Student: The target is an XRE family transcriptional regulator from Burkholderia gladioli.

Target sequence: MVRNCAFLESALARLEQDKGYLRQVAADSGVPYSTLSKLTARCVTNPHVETVQALHDYYDARDRGEFAVPGVPPHY

Starting nanobody, numbered sequentially along the chain: QVQLVESGGGLVQPGGSLRLSCAASGFSIRNFDMNWYRQVPGQGLEWVTSIDDEGDTLYADSVKGRFTVSRDNPKSTVSLQMNSLKPEDTGVYYCMAQSVDDPYDVHWGQGTQVTVSS

The predicted pose of the binder on its target:
């Protein structure tokens, strides 16, 4: 399942960038927060294909500007 | 009015410890995930650790085993115990709260300076 490993790993790499914003990712992607939390903690090694697909669809849509990117401190 | 205020920053020698506190006012942290970020000189904003509304924690690899985050919901405070501090831990530490019920309801503190210098 080499293709499935690359598909999962690319989604996880994006999710790692958003660890402080998992609630926003959950709301926008439709993936439950508890699922995202376990993925980032590496507690789940073989998630459902629907979950990984939902993350890919979310990040593709966010890259097209359809969702807000995570924010920064107001005085940053 | 909603406010987060960090405290406990300061100057410490390498290998030392500091305990940061984040006090919330104007809202209950019970339904919020609480986060610590830092801005390291010459770099952007870096996520450090999170503690969700149920008390589950996540840590950046660079701090795992050295930092411990905790929350006290009755006191509306979050703490960050920082042990075995290194010069690369130097930065401005920000507390951030994100609502479980409305993830766009986000509050930031003004930051507290941590300096680790030999």
């Amino acid at each position: 399942m080499v293709r499935n490993c690359a598909f999962l790993e690319s989604a996880l790499a994006r999710l790692e960038q958003d660890k402080g914003y998992l609630r926003q990712v959950a709301a926008d992607s439709g993936v439950p927060y508890s699922t995202l939390s376990k993925l980032t903690a590496r507690c789940v090694t073989n998630p459902h294909v629907e979950t990984v697909q939902a993350l890919h669809d979310y990040y593709d849509a966010r890259d097209r500007g359809e969702f807000a990117v995570p924010g920064v401190p107001p005085h940053y | 009015q909603v406010q987060l205020v960090e405290s406990g920053g300061g100057l410490v020698q390498p290998g030392g410890s500091l305990r940061l506190s984040c006090a919330a006012s104007g809202f209950s942290i019970r339904n919020f995930d609480m986060n610590w970020y830092r801005q390291v000189p010459g770099q952007g904003l870096e996520w450090v650790t999170s503690i969700d509304d149920e008390g589950d924690t996540l840590y950046a690899d660079s701090v795992k085993g050295r930092f411990t985050v905790s929350r006290d919901n009755p006191k509306s405070t979050v703490s960050l115990q920082m042990n075995s501090l290194k010069p690369e831990d130097t930065g401005v530490y920000y507390c951030m709260a994100q609502s479980v019920d409305d993830p766009y309801d986000v509050h930031w503190g003004q930051g507290t300076q941590v300096t680790v210098s030999s």

None of these binders has been made or tested, so all structures and outcomes are computed.

The first step is L58->M in the binder's CDR2, where the leucine rests against target A41. What happens?

Tutor: The change is predicted to be beneficial and becomes the baseline. M58 lies against target L22 instead, while binder Y94 and Q110 pick up target H75. A flexible, unbranched side chain may settle here more easily than leucine.

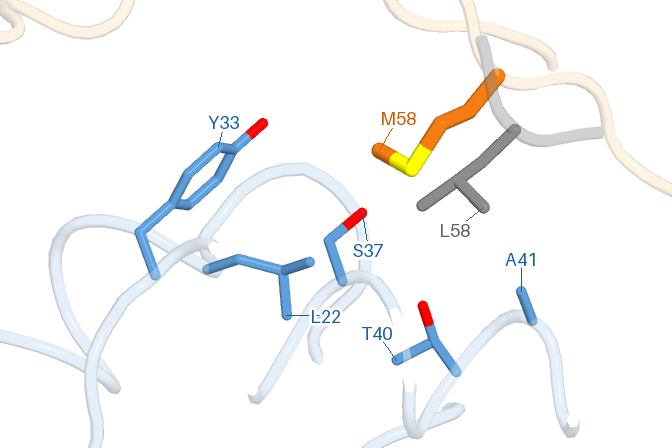
L58->M near target L22, T40 and A41, with the old side chain gray, the new one orange and target residues blue. Only one of the repeated predictions is pictured each time, with dashes for its possible hydrogen bonds; the discussion ignores those that don't recur across predictions.

Student: What about P103->L in CDR3? The proline sits against target R23 and Q24.

Tutor: The predicted effect is strongly negative, and no reliable bound arrangement emerges. Proline restricts the backbone, so losing it may unsettle the loop.

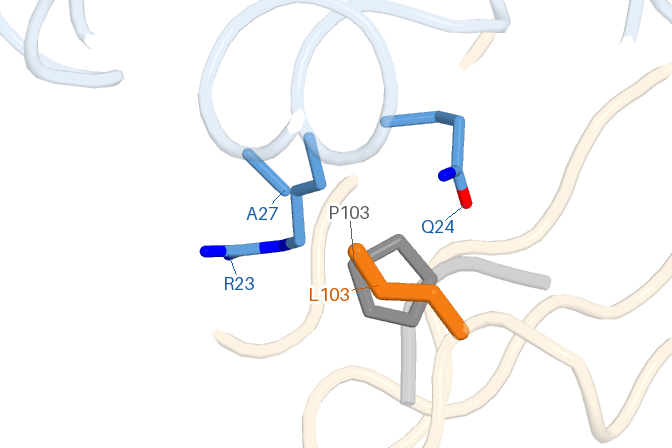
P103->L beside target R23, Q24 and A27.

Student: Next is F32->A/Y104->H. F32 in CDR1 has no consistent target contact, while Y104 in CDR3 touches target Q24 and hydrogen-bonds to D28.

Tutor: The pair ranks higher, and both changes carry forward. H104 keeps the tyrosine's contacts with a smaller polar ring, A32 makes no lasting contact, and those with target H75 disappear. This doesn't explain the gain, and neither change can be credited alone.

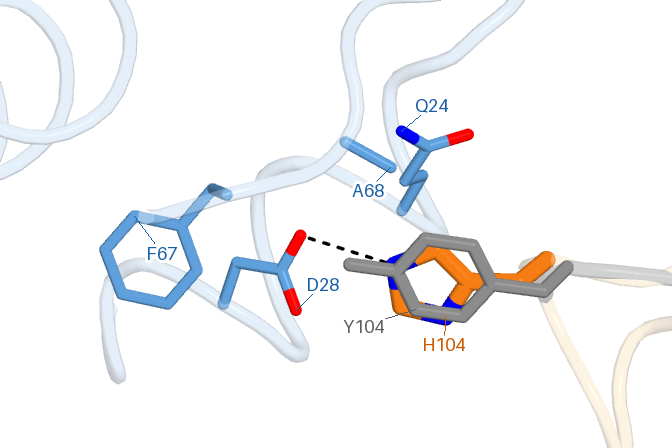
Y104->H with target Q24, D28, F67 and A68.

Student: And M58->N? In this baseline the methionine touches target K19 and L22.

Tutor: It is predicted to be neutral, so M58 stays. Asparagine only grazes target K19, T40 and A41. Methionine's hydrophobic contacts therefore seem dispensable, and its earlier gain may owe more to removing leucine.

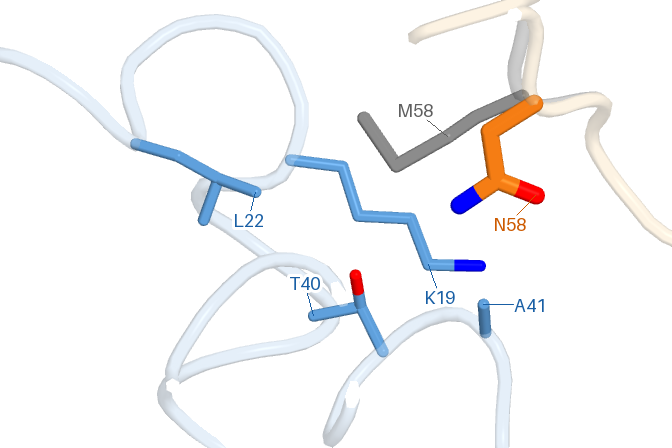
M58->N among target K19, L22, T40 and A41.

Student: How does N35->Q/D52->L fare? N35 in CDR1 lies against target G20, and D52 in CDR2 hydrogen-bonds to target Y33.

Tutor: This design is expected to be a much weaker binder, with no dependable placement on the target. Glutamine may crowd the backbone at G20, and leucine's side chain cannot hydrogen-bond. Either or both could be responsible.

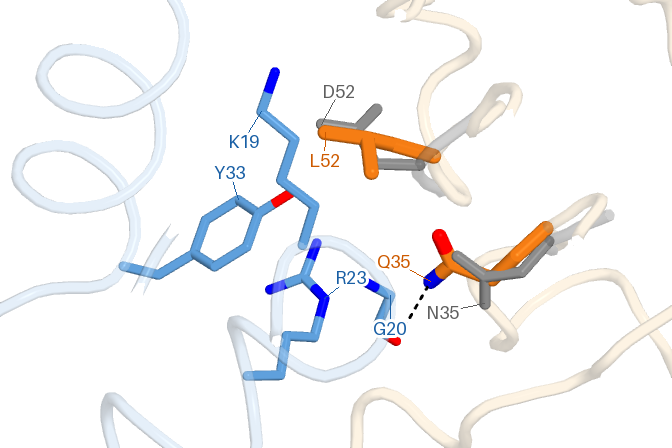
N35->Q/D52->L with target K19, G20, R23 and Y33.

Student: Take D33->Y in CDR1. The aspartate lies against target R23 and forms a salt bridge with it.

Tutor: It ranks far lower, and the complex cannot be modelled with confidence. Tyrosine removes the negative charge facing the arginine and adds a bulky ring, both plausible causes.

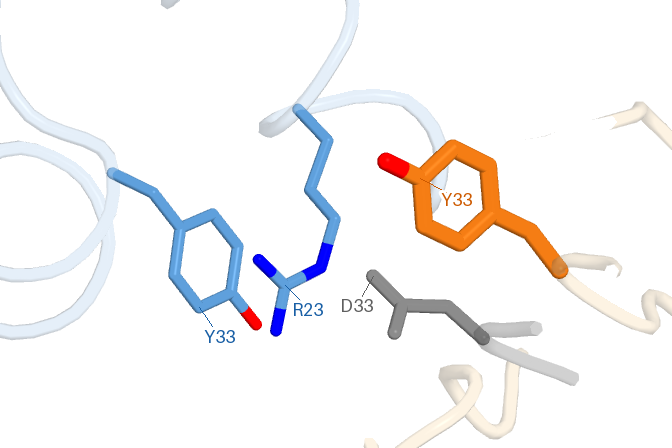
D33->Y near target R23 and Y33.

Student: What does D52->V do by itself, at the position that hydrogen-bonds to target Y33?

Tutor: The predicted effect is negative. Valine only brushes target R23 and Y33. Binder M96 gains target G20 and binder W108 gains G71, but binder Q98 loses R23. The likeliest cost is that Y33's hydroxyl no longer has its polar partner.

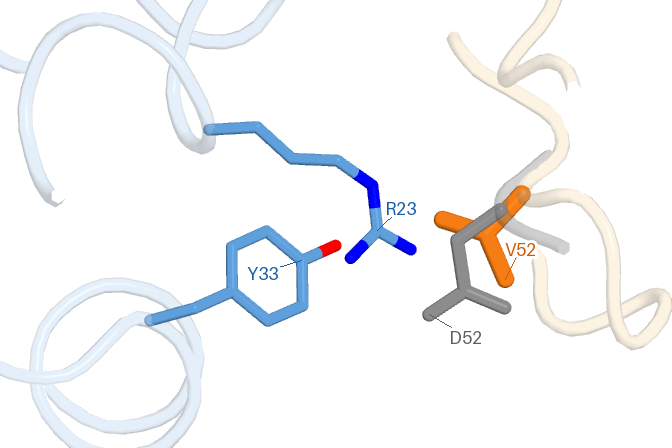
D52->V between target R23 and Y33.

Student: Now P103->L comes up on the baseline carrying A32 and H104. The proline's partners are target R23 and Q24.

Tutor: Again it is predicted to be strongly deleterious, with no trustworthy bound structure. The need for proline seems to persist with either tyrosine or histidine next door.

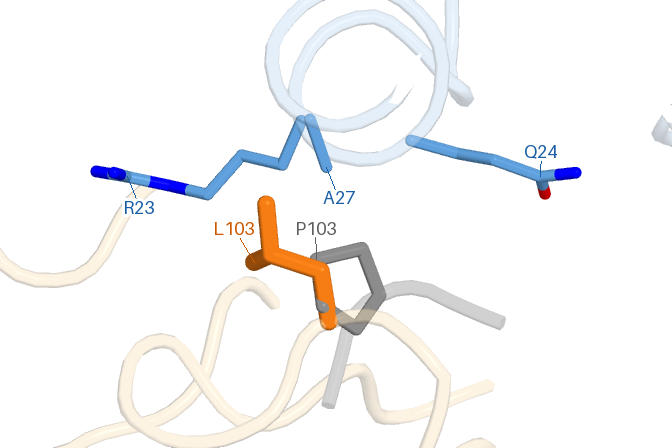
P103->L alongside target R23, Q24 and A27.

Student: What of Q98->L in CDR3, where glutamine contacts target Y21 and R23?

Tutor: This is expected to be a much stronger binder, and it becomes the baseline. L98 keeps both partners. Binder P103 adds a contact with target A27 and a backbone hydrogen bond to Q24, and binder L45 reaches target V72, although binder Y37 loses Y21. Leucine probably suits the tyrosine ring and the hydrocarbon stretch of the arginine better than a polar amide does, letting CDR3 seat more closely.

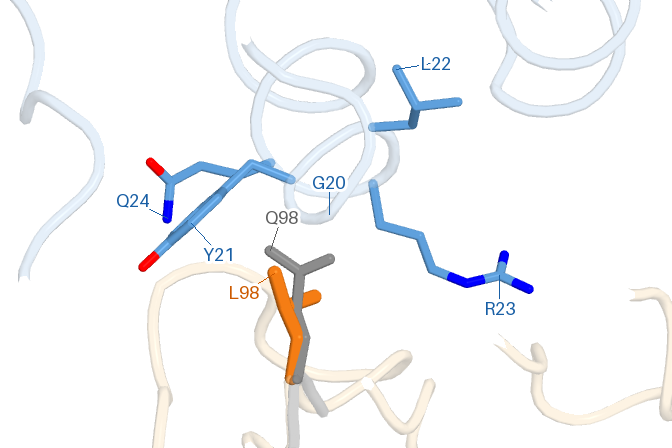
Q98->L with target G20, Y21, L22, R23 and Q24.

Student: Then comes P103->Q. The proline now touches target R23, Q24 and A27, with that backbone bond to Q24.

Tutor: The design ranks far lower. Glutamine retains R23, A27 and the backbone bond, but no longer nestles against Q24. So large a drop with so much preserved suggests that proline's shape or rigidity matters.

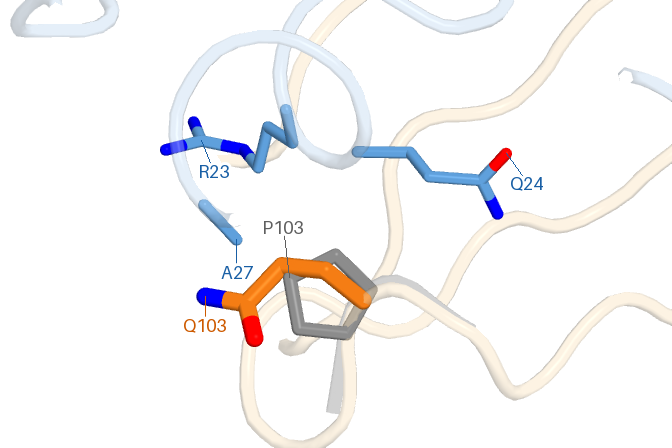
P103->Q facing target R23, Q24 and A27.

Student: How about S50->A in CDR2? The serine just skims target K19 and G20.

Tutor: The predicted effect is negligible, and the baseline keeps S50. Alanine has no persistent target contact, and binder M58 loses K19. The serine hydroxyl apparently contributes little.

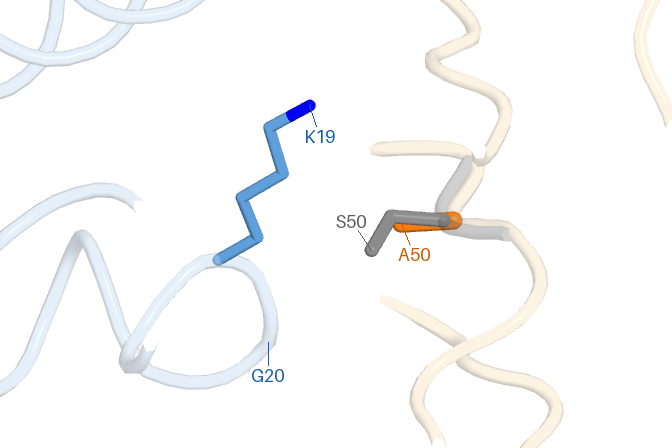
S50->A near target K19 and G20.

Student: And L98->F, with the leucine lying against target Y21 and R23?

Tutor: That is predicted to be deleterious. Phenylalanine holds R23 but loses Y21. The binder also gives up contacts from N35 to target G20, M58 to K19 and P103 to A27. The ring is probably too large or rigid for this spot, so being hydrophobic is not enough.

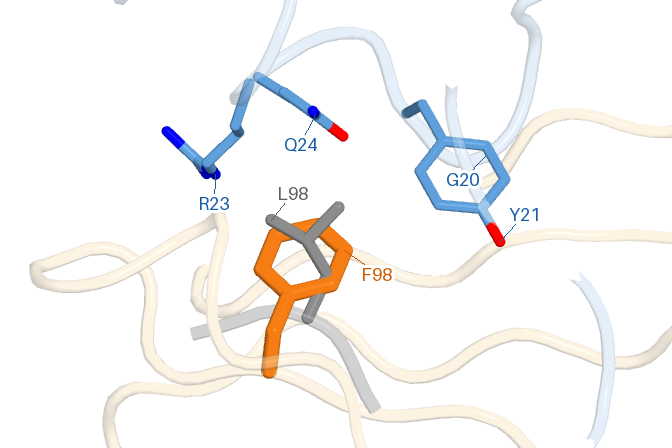
L98->F among target G20, Y21, R23 and Q24.

Student: D53 in CDR2 forms a salt bridge with target R23. What follows from D53->E?

Tutor: It ranks about level with the baseline, which keeps D53. Glutamate makes the same bridge, so the extra length appears to be tolerated without adding anything.

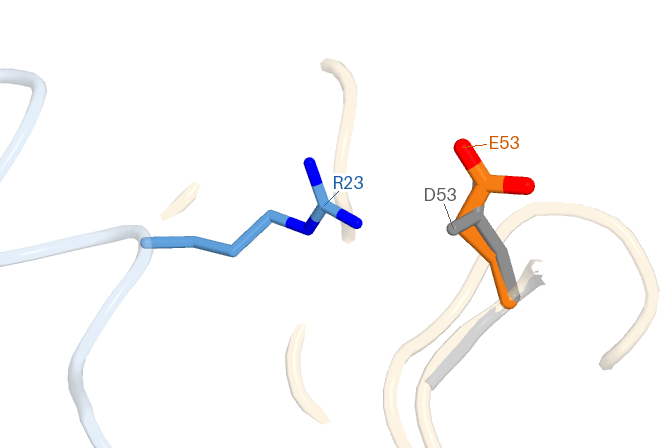
D53->E opposite target R23.

Student: What about D52->N, again at the hydrogen bond to target Y33?

Tutor: The change is predicted to be neutral and is not carried forward. Asparagine preserves the bond, though binder N35 loses target G20. Together with the valine result, this suggests that hydrogen bonding matters here more than charge.

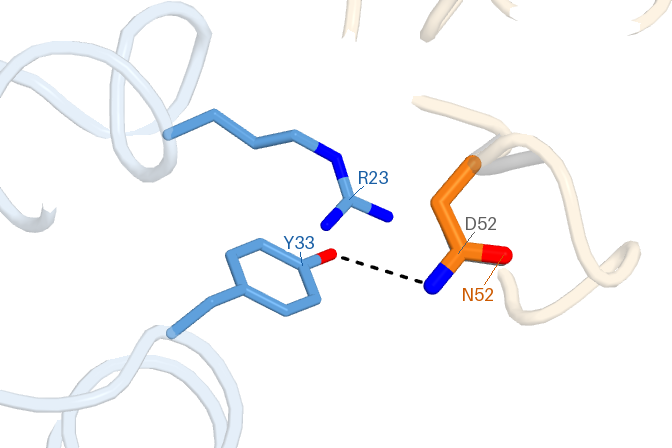
D52->N with target R23 and Y33.

Student: Consider V106->I in CDR3. The valine is only marginally in contact with target Y21 and Q24.

Tutor: A weaker binder is expected. Isoleucine makes fuller contact with Y21, so the contacts don't account for the loss. Its added bulk might strain the surrounding loop.

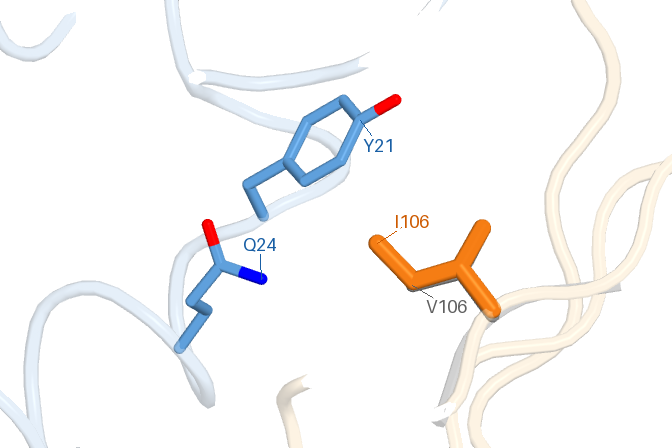
V106->I beside target Y21 and Q24.

Student: How does P103->Y compare? Proline meets target R23, Q24 and A27, and its backbone bonds to Q24.

Tutor: The predicted effect is strongly negative. Tyrosine keeps all those interactions and binder V106 gains target Y21, but binder L45 loses V72, M58 loses K19 and L98 loses R23. Hydrophobic, polar and aromatic replacements all fare badly, which points to proline's compact, constrained ring.

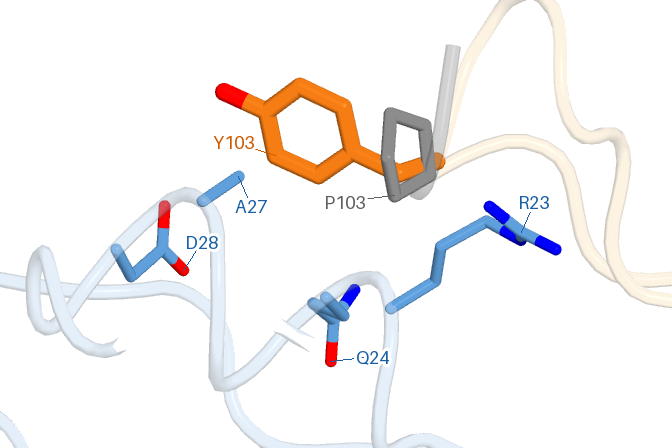
P103->Y with target R23, Q24, A27 and D28.

Student: And D53->A, at the salt bridge from CDR2 to target R23?

Tutor: It is predicted to be neutral, and D53 remains. Alanine scarcely reaches R23, while binder D52 makes closer contact with target Y33. This bridge seems expendable, perhaps because binder D33 already pairs with the arginine.

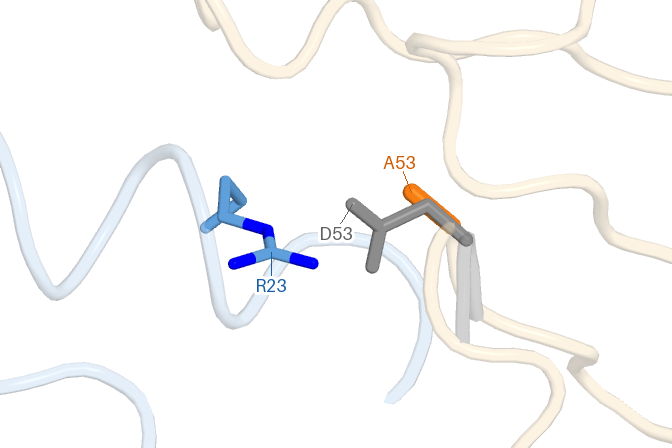
D53->A near target R23.

Student: What happens with Y59->T in CDR2, where tyrosine lightly brushes target K19?

Tutor: The ranking is essentially unchanged, so Y59 stays. Threonine makes no regular target contact, which fits a position at the edge of the interface.

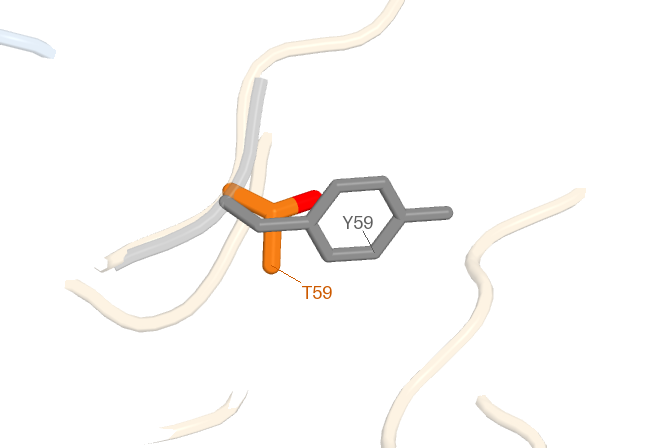
Y59->T, with no target residue close enough to be drawn.

Student: Which design comes out best overall?

Tutor: The one carrying F32->A/L58->M/Q98->L/Y104->H. It ranks far higher than the start, and its interface is predicted with confidence.

Final sequence: QVQLVESGGGLVQPGGSLRLSCAASGFSIRNADMNWYRQVPGQGLEWVTSIDDEGDTMYADSVKGRFTVSRDNPKSTVSLQMNSLKPEDTGVYYCMALSVDDPHDVHWGQGTQVTVSS

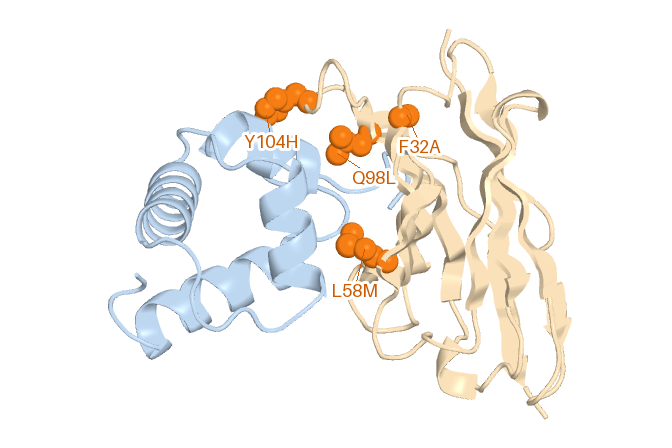
The whole final complex, with the target pale blue, the binder pale orange and side chains that differ from the start as orange spheres.

Student: So what does this target want from a binder?

Tutor: The predictions favor a close fit along target K19 to D28, centered on Y21 and R23. On the binder, that means a medium-sized aliphatic leucine at 98, proline at 103 against R23, Q24 and A27, and aspartate at 33 to pair with R23. Position 52 needs a hydrogen-bonding partner for target Y33, either aspartate or asparagine. At 104, histidine and tyrosine both bond to target D28, with histidine favored only as tried alongside A32.

Binder framework residues Q39, L45, Y94 and W108 hold the target's tail between V72 and Y76, though no step varies them. Positions 50, 53 and 59 tolerate the changes tried, and 58 does about as well with asparagine as with methionine.

The predictions argue against replacing P103, putting an aromatic ring at 33 or 98, enlarging V106, or making 52 hydrophobic. They favor side chains that fit the available space and preserve the polar pairings at 33 and 52.